# Designing a minibinder against an Achromobacter DUF6941 family protein

The target is a DUF6941 family protein from Achromobacter.

Target sequence: MSGLPVALPISRSLSAMFADDFRQEVDGKITIVGMYQGRMIFPSFPASVAKLAVSMTVVTTTDRPFEKLIYKLYKDDEQIFEQAVSEEHFLKLKAESAAYDPATSNQGVDASFFVILGPLSFEGPCTIRCRAETEEGEMGTRPLRVLCSSDAGAVEESVT

Starting binder: MITSEAMNEAVRIALEMIERGDVTRVEYTDPNGYEFELEVEEGSFTLQGYDPKRDFWAELRLRLF

Folding the sequences together gives this model.
């Protein structure tokens, strides 16, 4: 920890959100339908959904551009999805935005991925996990816990 | 769902179309019938994909803030 800047710490972060659906609005907004707050609960297993909406956002700064960025989704330990952001995509953004820094040389960069997955089947309780792999390491965030009604009660009781 | 293979190919093709056409926005429908839109604005770069048959959507967005 020694040697970190005191005035302006720079760190990368991953945030993620799960929902029933996303809808693109005409003005560029996204409507989020049925956002999960960490748990997706079914009456029983086996269960399935036609769609699962996932949003993943990674931030960095213009002085630390991503050299590699891969969004990943896991069901338990199994990788079920992967989307890389191409290096050409990053270079194009930087070229188009090079003059956009009137007050500071260090702008925030938001890299977002929105995807509708599906269909998905669940034979029993599991987790859905988001990861983002970069040249500096892999980031993760809170998983979505997939449970049935009886499992949801048992899980809450076992958490200390 | 729109696969990562489809998204990757769409990025490659759409970037070529933007460069070749000297434009900021292109639309591309791939062999699967997925409808892609790539848009480059000041401080923002967005690829959106849509499957009109199943109403699935995906988007990659880079943005300054």
């Amino acid at each position: 920890m020694s040697g970190l800047p005191v005035a302006l710490p720079i760190s990368r972060s991953l945030s993620a959100m799960f929902a029933d659906d996303f809808r693109q609005e005409v003005d560029g907004k996204i409507t989020i339908v049925g956002m999960y707050q960490g748990r997706m609960i079914f009456p029983s297993f086996p269960a399935s959904v036609a769609k699962l909406a996932v949003s993943m956002t990674v931030v960095t700064t213009t002085d630390r551009p991503f050299e590699k960025l891969i969004y990943k989704l896991y069901k338990d330990d199994e990788q079920i999805f992967e989307q890389a952001v191409s290096e050409e995509h990053f270079l194009k953004l930087k070229a188009e935005s090079a003059a956009y820094d009137p007050a500071t040389s260090n702008q925030g960069v938001d890299a977002s991925f929105f995807v509708i997955l599906g269909p998905l089947s669940f034979e029993g309780p599991c987790t859905i996990r988001c990861r983002a792999e970069t040249e500096e390491g892999e980031m993760g965030t809170r998983p979505l816990r997939v449970l049935c009604s009886s499992d949801a009660g048992a899980v809450e009781e076992s958490v200390t | 769902m729109i696969t990562s293979e489809a998204m990757n190919e769409a990025v490659r093709i759409a970037l070529e179309m933007i460069e070749r056409g000297d434009v900021t926005r292109v639309e591309y429908t791939d062999p699967n019938g997925y409808e892609f839109e790539l848009e480059v604005e000041e401080g923002s770069f967005t690829l959106q994909g849509y499957d009109p048959k199943r109403d699935f959507w995906a988007e990659l967005r880079l943005r300054l803030f």

Every structure and binding outcome here is a computed prediction, and none was measured.

## R61N

Binder Arg61, in strand 4, pairs its backbone with target Ser112. Which is predicted to bind more strongly, R61N or the reference (the best design so far)? Neither; they look equivalent. Asparagine keeps the backbone bond, which may be what matters here, though binder Arg63 loses its salt bridge to target Asp110. The starting design remains the reference.

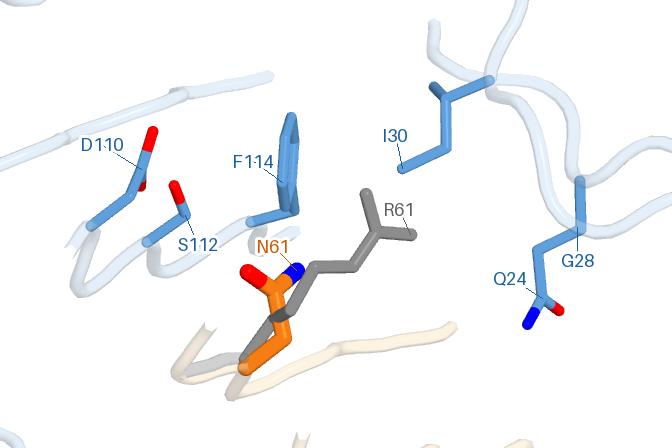
R61N near target Asp110, Ser112 and Phe114, with the old side chain gray, the new one orange and target residues blue. The close-ups each come from a single predicted structure, whose polar contacts are dashed; only those that persist from model to model count as bonds in the text.

## Q48Y and R63I

Binder Gln48 hydrogen-bonds to target Gln24, while binder Arg63 holds target Asp110 by backbone and salt bridge. Do Q48Y and R63I leave the target more firmly bound? No, far less firmly in the prediction, with no reliable placement for the binder. Losing two polar side-chain contacts may hurt, but neither substitution can be singled out.

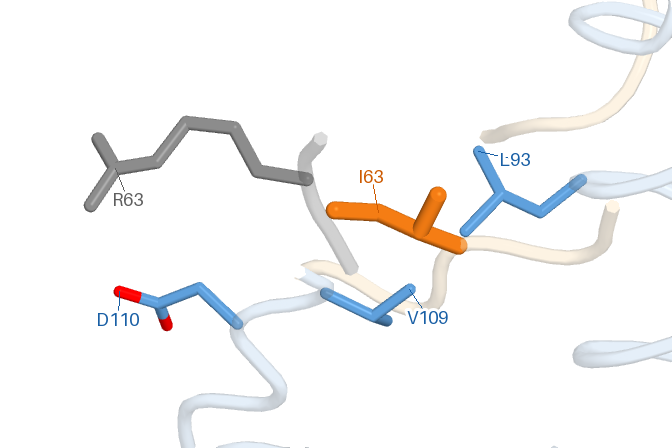
R63I overlaid on the reference pose, near target Leu93, Val109 and Asp110.

## N8L and S44F

Binder Asn8, in helix 1, hydrogen-bonds to target Gln83, and binder Ser44 grazes target Leu93. Do N8L and S44F reduce predicted affinity? Yes, sharply, and the pose becomes uncertain. Leucine cannot make that hydrogen bond and phenylalanine needs much more room; either could be responsible.

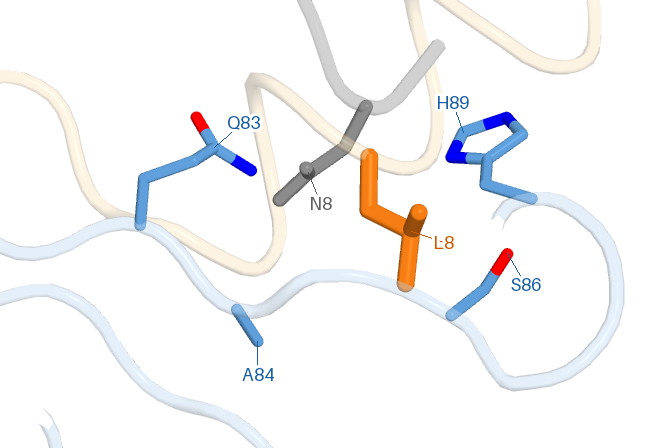
N8L near target Gln83, Ala84, Ser86 and His89.

## S4R

Binder Ser4, early in helix 1, hydrogen-bonds to target Glu82's backbone and rests against Gln83. Where does S4R land relative to the reference? Far below it in predicted binding. Arginine lies against Glu82 without that bond, and the salt bridge from binder Glu19 to target Lys92 disappears. A long side chain probably disturbs how the helix sits.

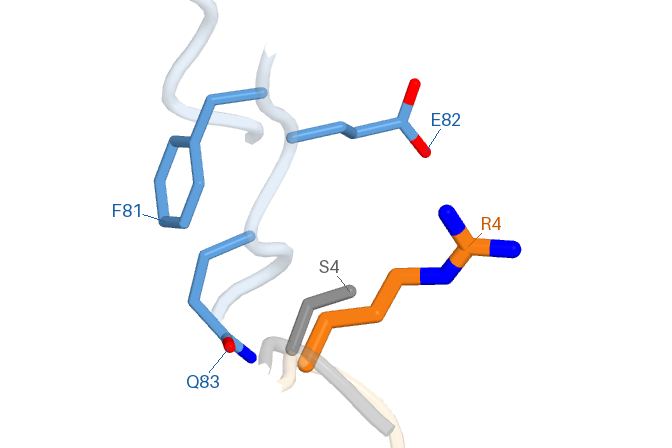
S4R beside target Phe81, Glu82 and Gln83.

## S4L and L62Y

Binder Ser4 bonds to target Glu82, and binder Leu62, in strand 4, nestles among target Val85, Phe90, Leu93 and Ala111. Which should bind more strongly, the S4L and L62Y variant or the reference? The reference, by a wide predicted margin; the variant finds no convincing pose. Leucine gives up serine's hydroxyl, and tyrosine may overfill the hydrophobic pocket, but their effects cannot be separated.

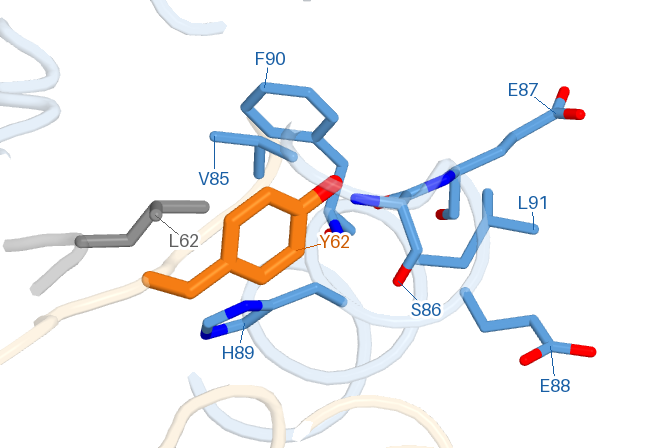
L62Y overlaid on the reference pose, near target Val85, His89 and Phe90.

## E42P and W57V

Binder Glu42, in a loop, brushes target Ser97 and Tyr100. Binder Trp57 covers target Phe22, Gln24, Ile30, Phe114 and Ile116, pairing backbones with the last. Do E42P and W57V give a firmer hold? Yes, firmer in the prediction, and this variant becomes the reference.

Val57 keeps only the backbone bond, while binder Phe56 now lies against target Phe22 and Gln24, and binder Tyr50 hydrogen-bonds to Gln24. Pro42 makes little contact. Valine may suit the strand and free room for its neighbours, or proline may stiffen the loop; the credit belongs to the pair.

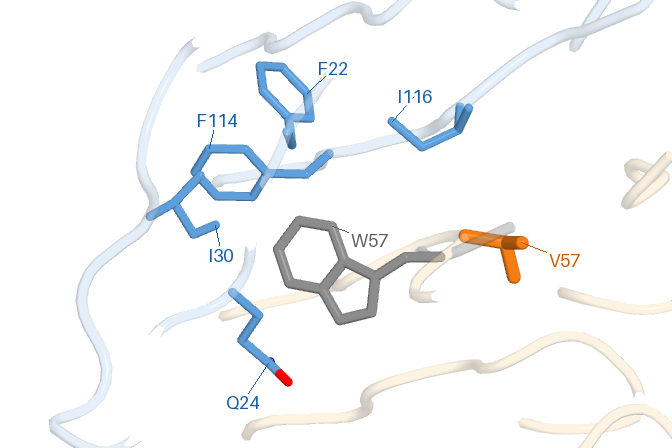
W57V facing target Phe22, Gln24, Ile30, Phe114 and Ile116.

## A58F

Binder Ala58, in strand 4, touches target Val115. Does A58F reduce predicted affinity? Yes, it does. The ring also reaches target Phe113, but binder Asn8 loses its hydrogen bond to target Gln83. The extra bulk may displace nearby parts of the interface.

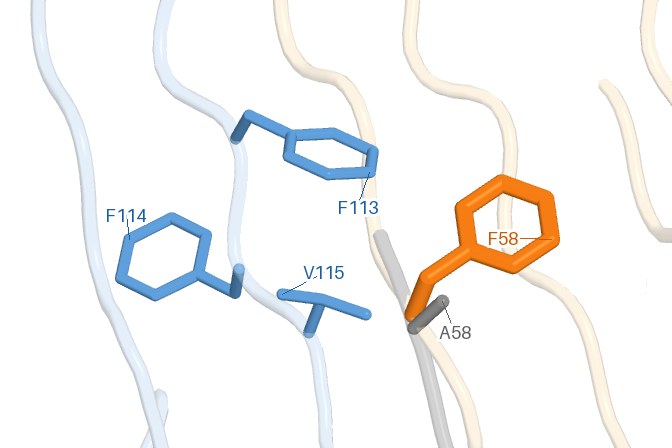
A58F beside target Phe113, Phe114 and Val115.

## L15N and L62N

Binder Leu15, in helix 1, leans on target Glu88 and Lys92, and binder Leu62 meets target Val85, His89, Phe90 and Ala111. Where does the L15N and L62N variant land? Far below the reference in predicted binding, without a dependable pose. Asparagine's polar amide is probably a poor replacement for leucine's nonpolar packing, at one site or both.

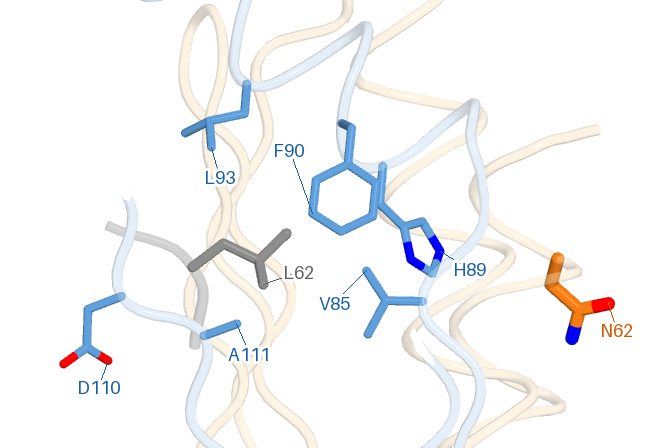
L62N overlaid on the reference pose, among target Val85, His89, Phe90 and Ala111.

## E59Y and R63K

Binder Glu59 hydrogen-bonds to target Gln24 and both touches and pairs backbones with Phe114. Binder Arg63 pairs with target Asp110. Which is expected to bind more strongly, the E59Y and R63K variant or the reference? The reference. Both backbone pairings survive, but Tyr59 lacks the bond to Gln24. That loss may matter, though lysine could contribute too.

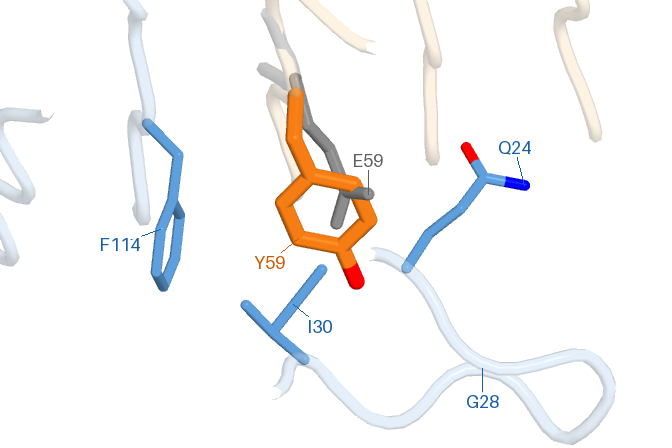
E59Y near target Gln24, Ile30 and Phe114.

## F56Q and L62N

Binder Phe56, in the loop before strand 4, lies on target Phe22 and Gln24, while binder Leu62 fills the pocket by target Val85 and Phe90. Do F56Q and L62N tighten the hold? No, it is predicted to be far looser, and no trustworthy pose emerges. Suspicion falls on position 62 again, but Phe56 also loses its nonpolar ring.

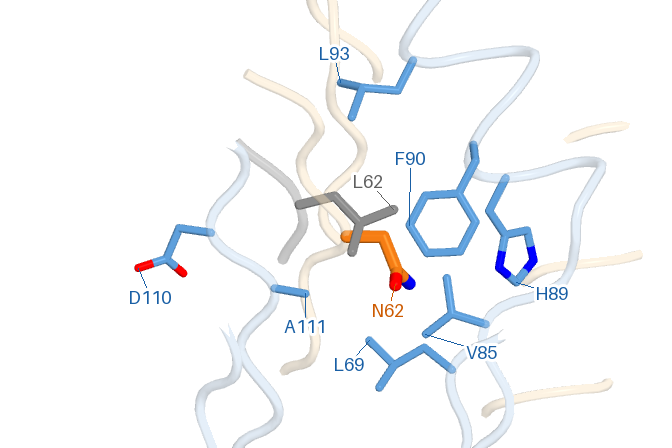
L62N overlaid on the reference pose, near target Val85, Phe90, Leu93 and Ala111.

## E59I

Binder Glu59 contacts target Gln24 and Phe114. Does E59I alone reduce predicted affinity? Yes. Isoleucine keeps the backbone pairing and touches Phe22, Gln24 and Phe114, but cannot hydrogen-bond to Gln24, and binder Tyr50 and Phe56 lose their contacts with this patch. Together with the tyrosine variant, this suggests that a flexible polar side chain fits better.

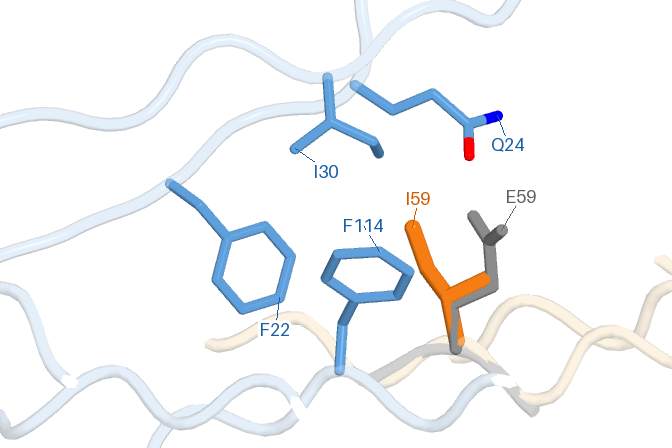
E59I near target Phe22, Gln24, Ile30 and Phe114.

## E41R

Binder Glu41, in strand 2, only skims target Glu96. Where does E41R land? On par with the reference in predicted binding, so it is not kept. Arginine is just as peripheral, which probably explains why reversing the charge does so little.

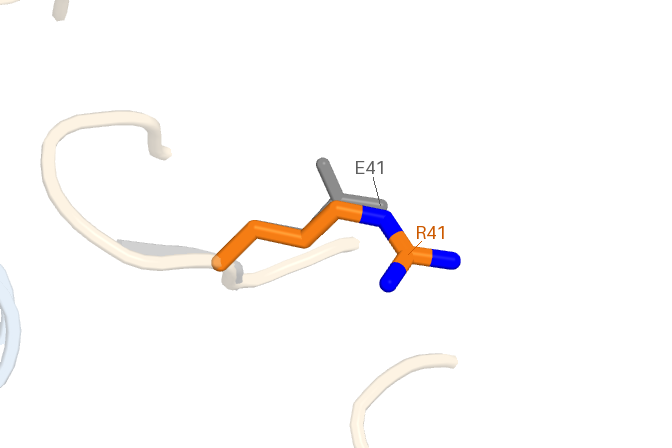
E41R, with no target residue close enough to draw.

## F45V

Binder Phe45, in strand 3, rests on His89 of the target's helix. Which is predicted to bind more strongly, F45V or the reference? The variant, which becomes the new reference. Valine touches target His89, Lys92 and Leu93, and its backbone hydrogen-bonds to His89. Binder Gly43 also gains a backbone bond with target Glu96. The smaller side chain seems to let the binder settle closer.

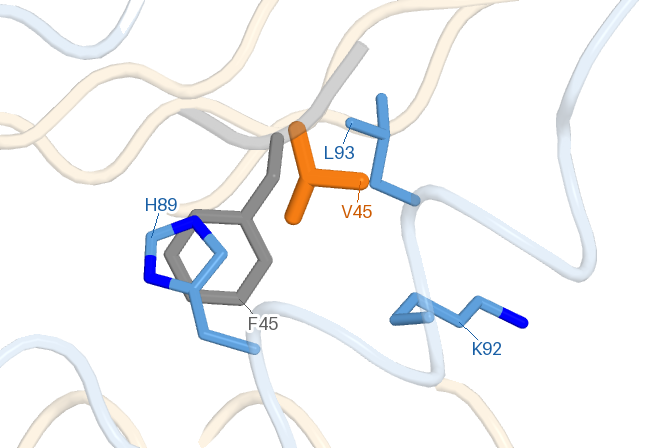
F45V against target His89, Lys92 and Leu93.

## V45H

Binder Val45 now sits against target His89, Lys92 and Leu93. Does V45H bind the target more firmly? No, less firmly in the prediction. Histidine touches the same residues and hydrogen-bonds to His89 and Glu96, but binder Val11 loses contact with target His89 as helix 1's contacts shift. Like phenylalanine, this ring may be too bulky.

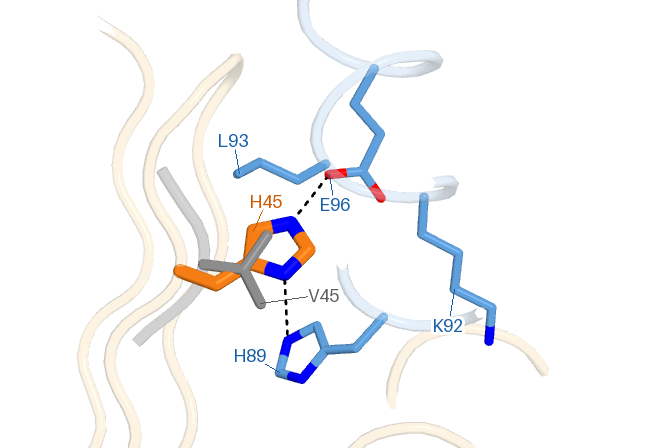
V45H near target His89, Lys92, Leu93 and Glu96.

## I18K

Binder Ile18, in helix 1, scarcely reaches target Lys92. Does I18K reduce predicted affinity? No, it leaves it about as is. Lysine makes no lasting target contact, so the position probably contributes little. The start of the helix trades bonds to target Glu82 and Gln83 for others to Gln83 and Ala84.

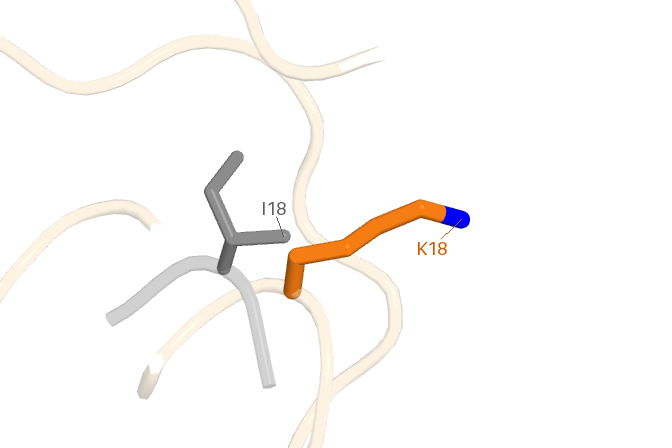
I18K, with the old binder overlaid on the new pose and no target residue close enough to draw.

## F56V and L64E

Binder Phe56 lies on target Phe22, Gln24 and Phe114, and binder Leu64 on target Leu93, Ser97 and Tyr100. Where does the F56V and L64E variant land? Below the reference in predicted binding. Val56 no longer reaches Phe22. Glu64 hydrogen-bonds to Ser97, Asn106 and Ala98's backbone but leaves Tyr100. Lost aromatic contact at either site may outweigh the new bonds.

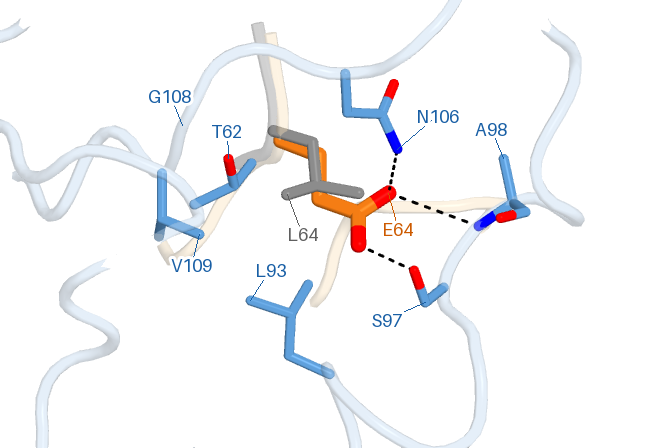
L64E near target Leu93, Ser97, Ala98 and Asn106.

## E41Y

Binder Glu41 sits at the fringe, near target Glu96. Which should bind more strongly, E41Y or the reference? Neither; the predictions look equivalent. Tyrosine, like arginine, hardly meets the target, so the position appears tolerant.

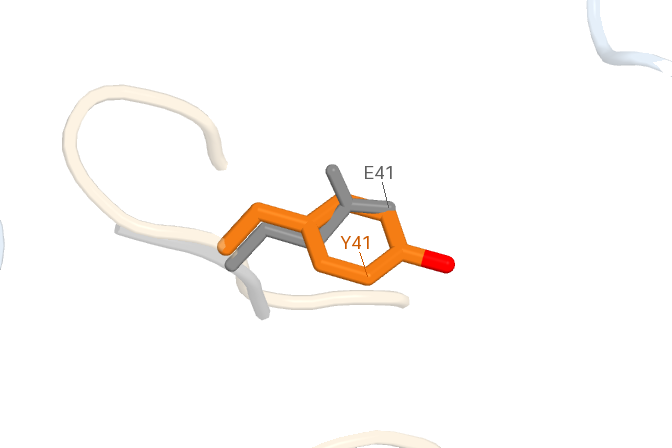
E41Y, with no target residue near enough to show.

## M1E and N8Q

Binder Met1 touches target Leu117 and Gly118, and binder Asn8 hydrogen-bonds to target Gln83. Do M1E and N8Q give a firmer hold? No, about equally firm in the prediction. Glu1 only grazes Gly118, and Gln8 moves onto Ala84 and Ser86. Binder Ser4 now bonds to target Gln83 and Ala84 instead of Glu82, perhaps compensating.

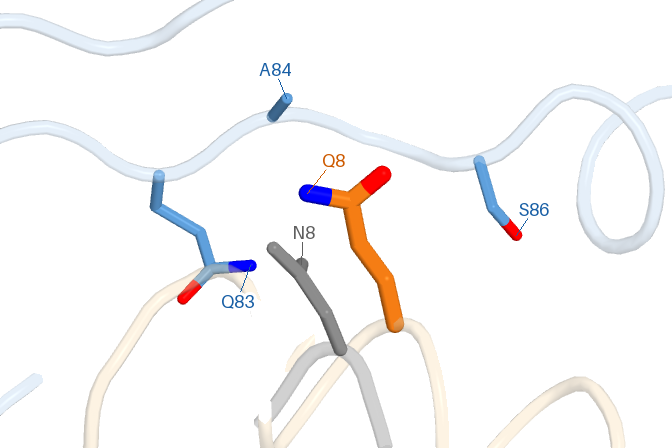
N8Q beside target Gln83, Ala84 and Ser86.

## L64H

Binder Leu64, near the end of strand 4, contacts target Leu93, Ser97 and Tyr100. Does L64H reduce predicted affinity? No, it stays about the same, and the reference stands. Histidine keeps those contacts, adds Val109, and hydrogen-bonds to Ser97 and Gly108's backbone. The cost of taking these polar groups out of water may offset the gains.

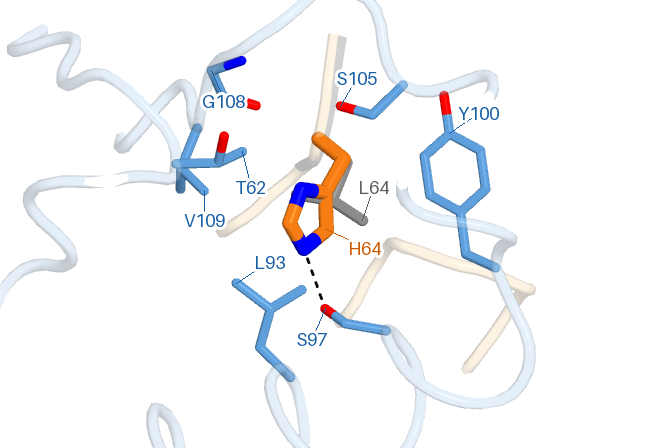
L64H near target Leu93, Ser97, Tyr100, Gly108 and Val109.

## What this target wants from a binder

The best design carries E42P, F45V and W57V, and is predicted to bind far more strongly than the start, with a confidently modelled interface.

Final binder: MITSEAMNEAVRIALEMIERGDVTRVEYTDPNGYEFELEVEPGSVTLQGYDPKRDFVAELRLRLF

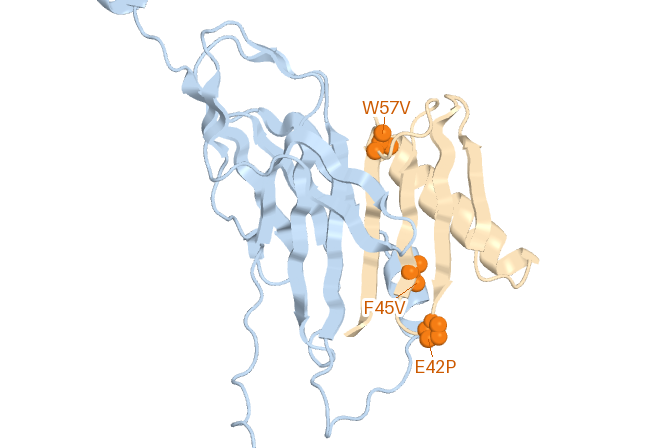
The final complex, with the target pale blue, the binder pale orange and side chains that differ from the start as orange spheres.

The predictions favor a binder strand that pairs with the target's own: binder positions 57, 59, 61, 63 and 65 bond to the backbones of target Ile116, Phe114, Ser112, Asp110 and Gly108. Between them, binder Leu60 meets target Tyr71 and Phe113, and Leu62 fills the pocket by target Val85 and Phe90. Every variant replacing Leu62 fares far worse, though each carries a second substitution.

Elsewhere on the binder, they favor compact valine at 45, small alanine at 58, serine at 4 and glutamate at 59, although its bond to target Gln24 is absent from the final model. Paired substitutions give less direct support for an aromatic ring at 56, leucine at 15, and valine at 57 with proline at 42. Position 64 accepts leucine or histidine, both touching target Tyr100, while 18, 41 and 61 tolerate the substitutions tried.

The predictions argue against rings at 45 and 58, arginine at 4, isoleucine at 59, and probably polar or oversized residues at 62. Added contacts appear to help only when the neighbouring ones stay well seated.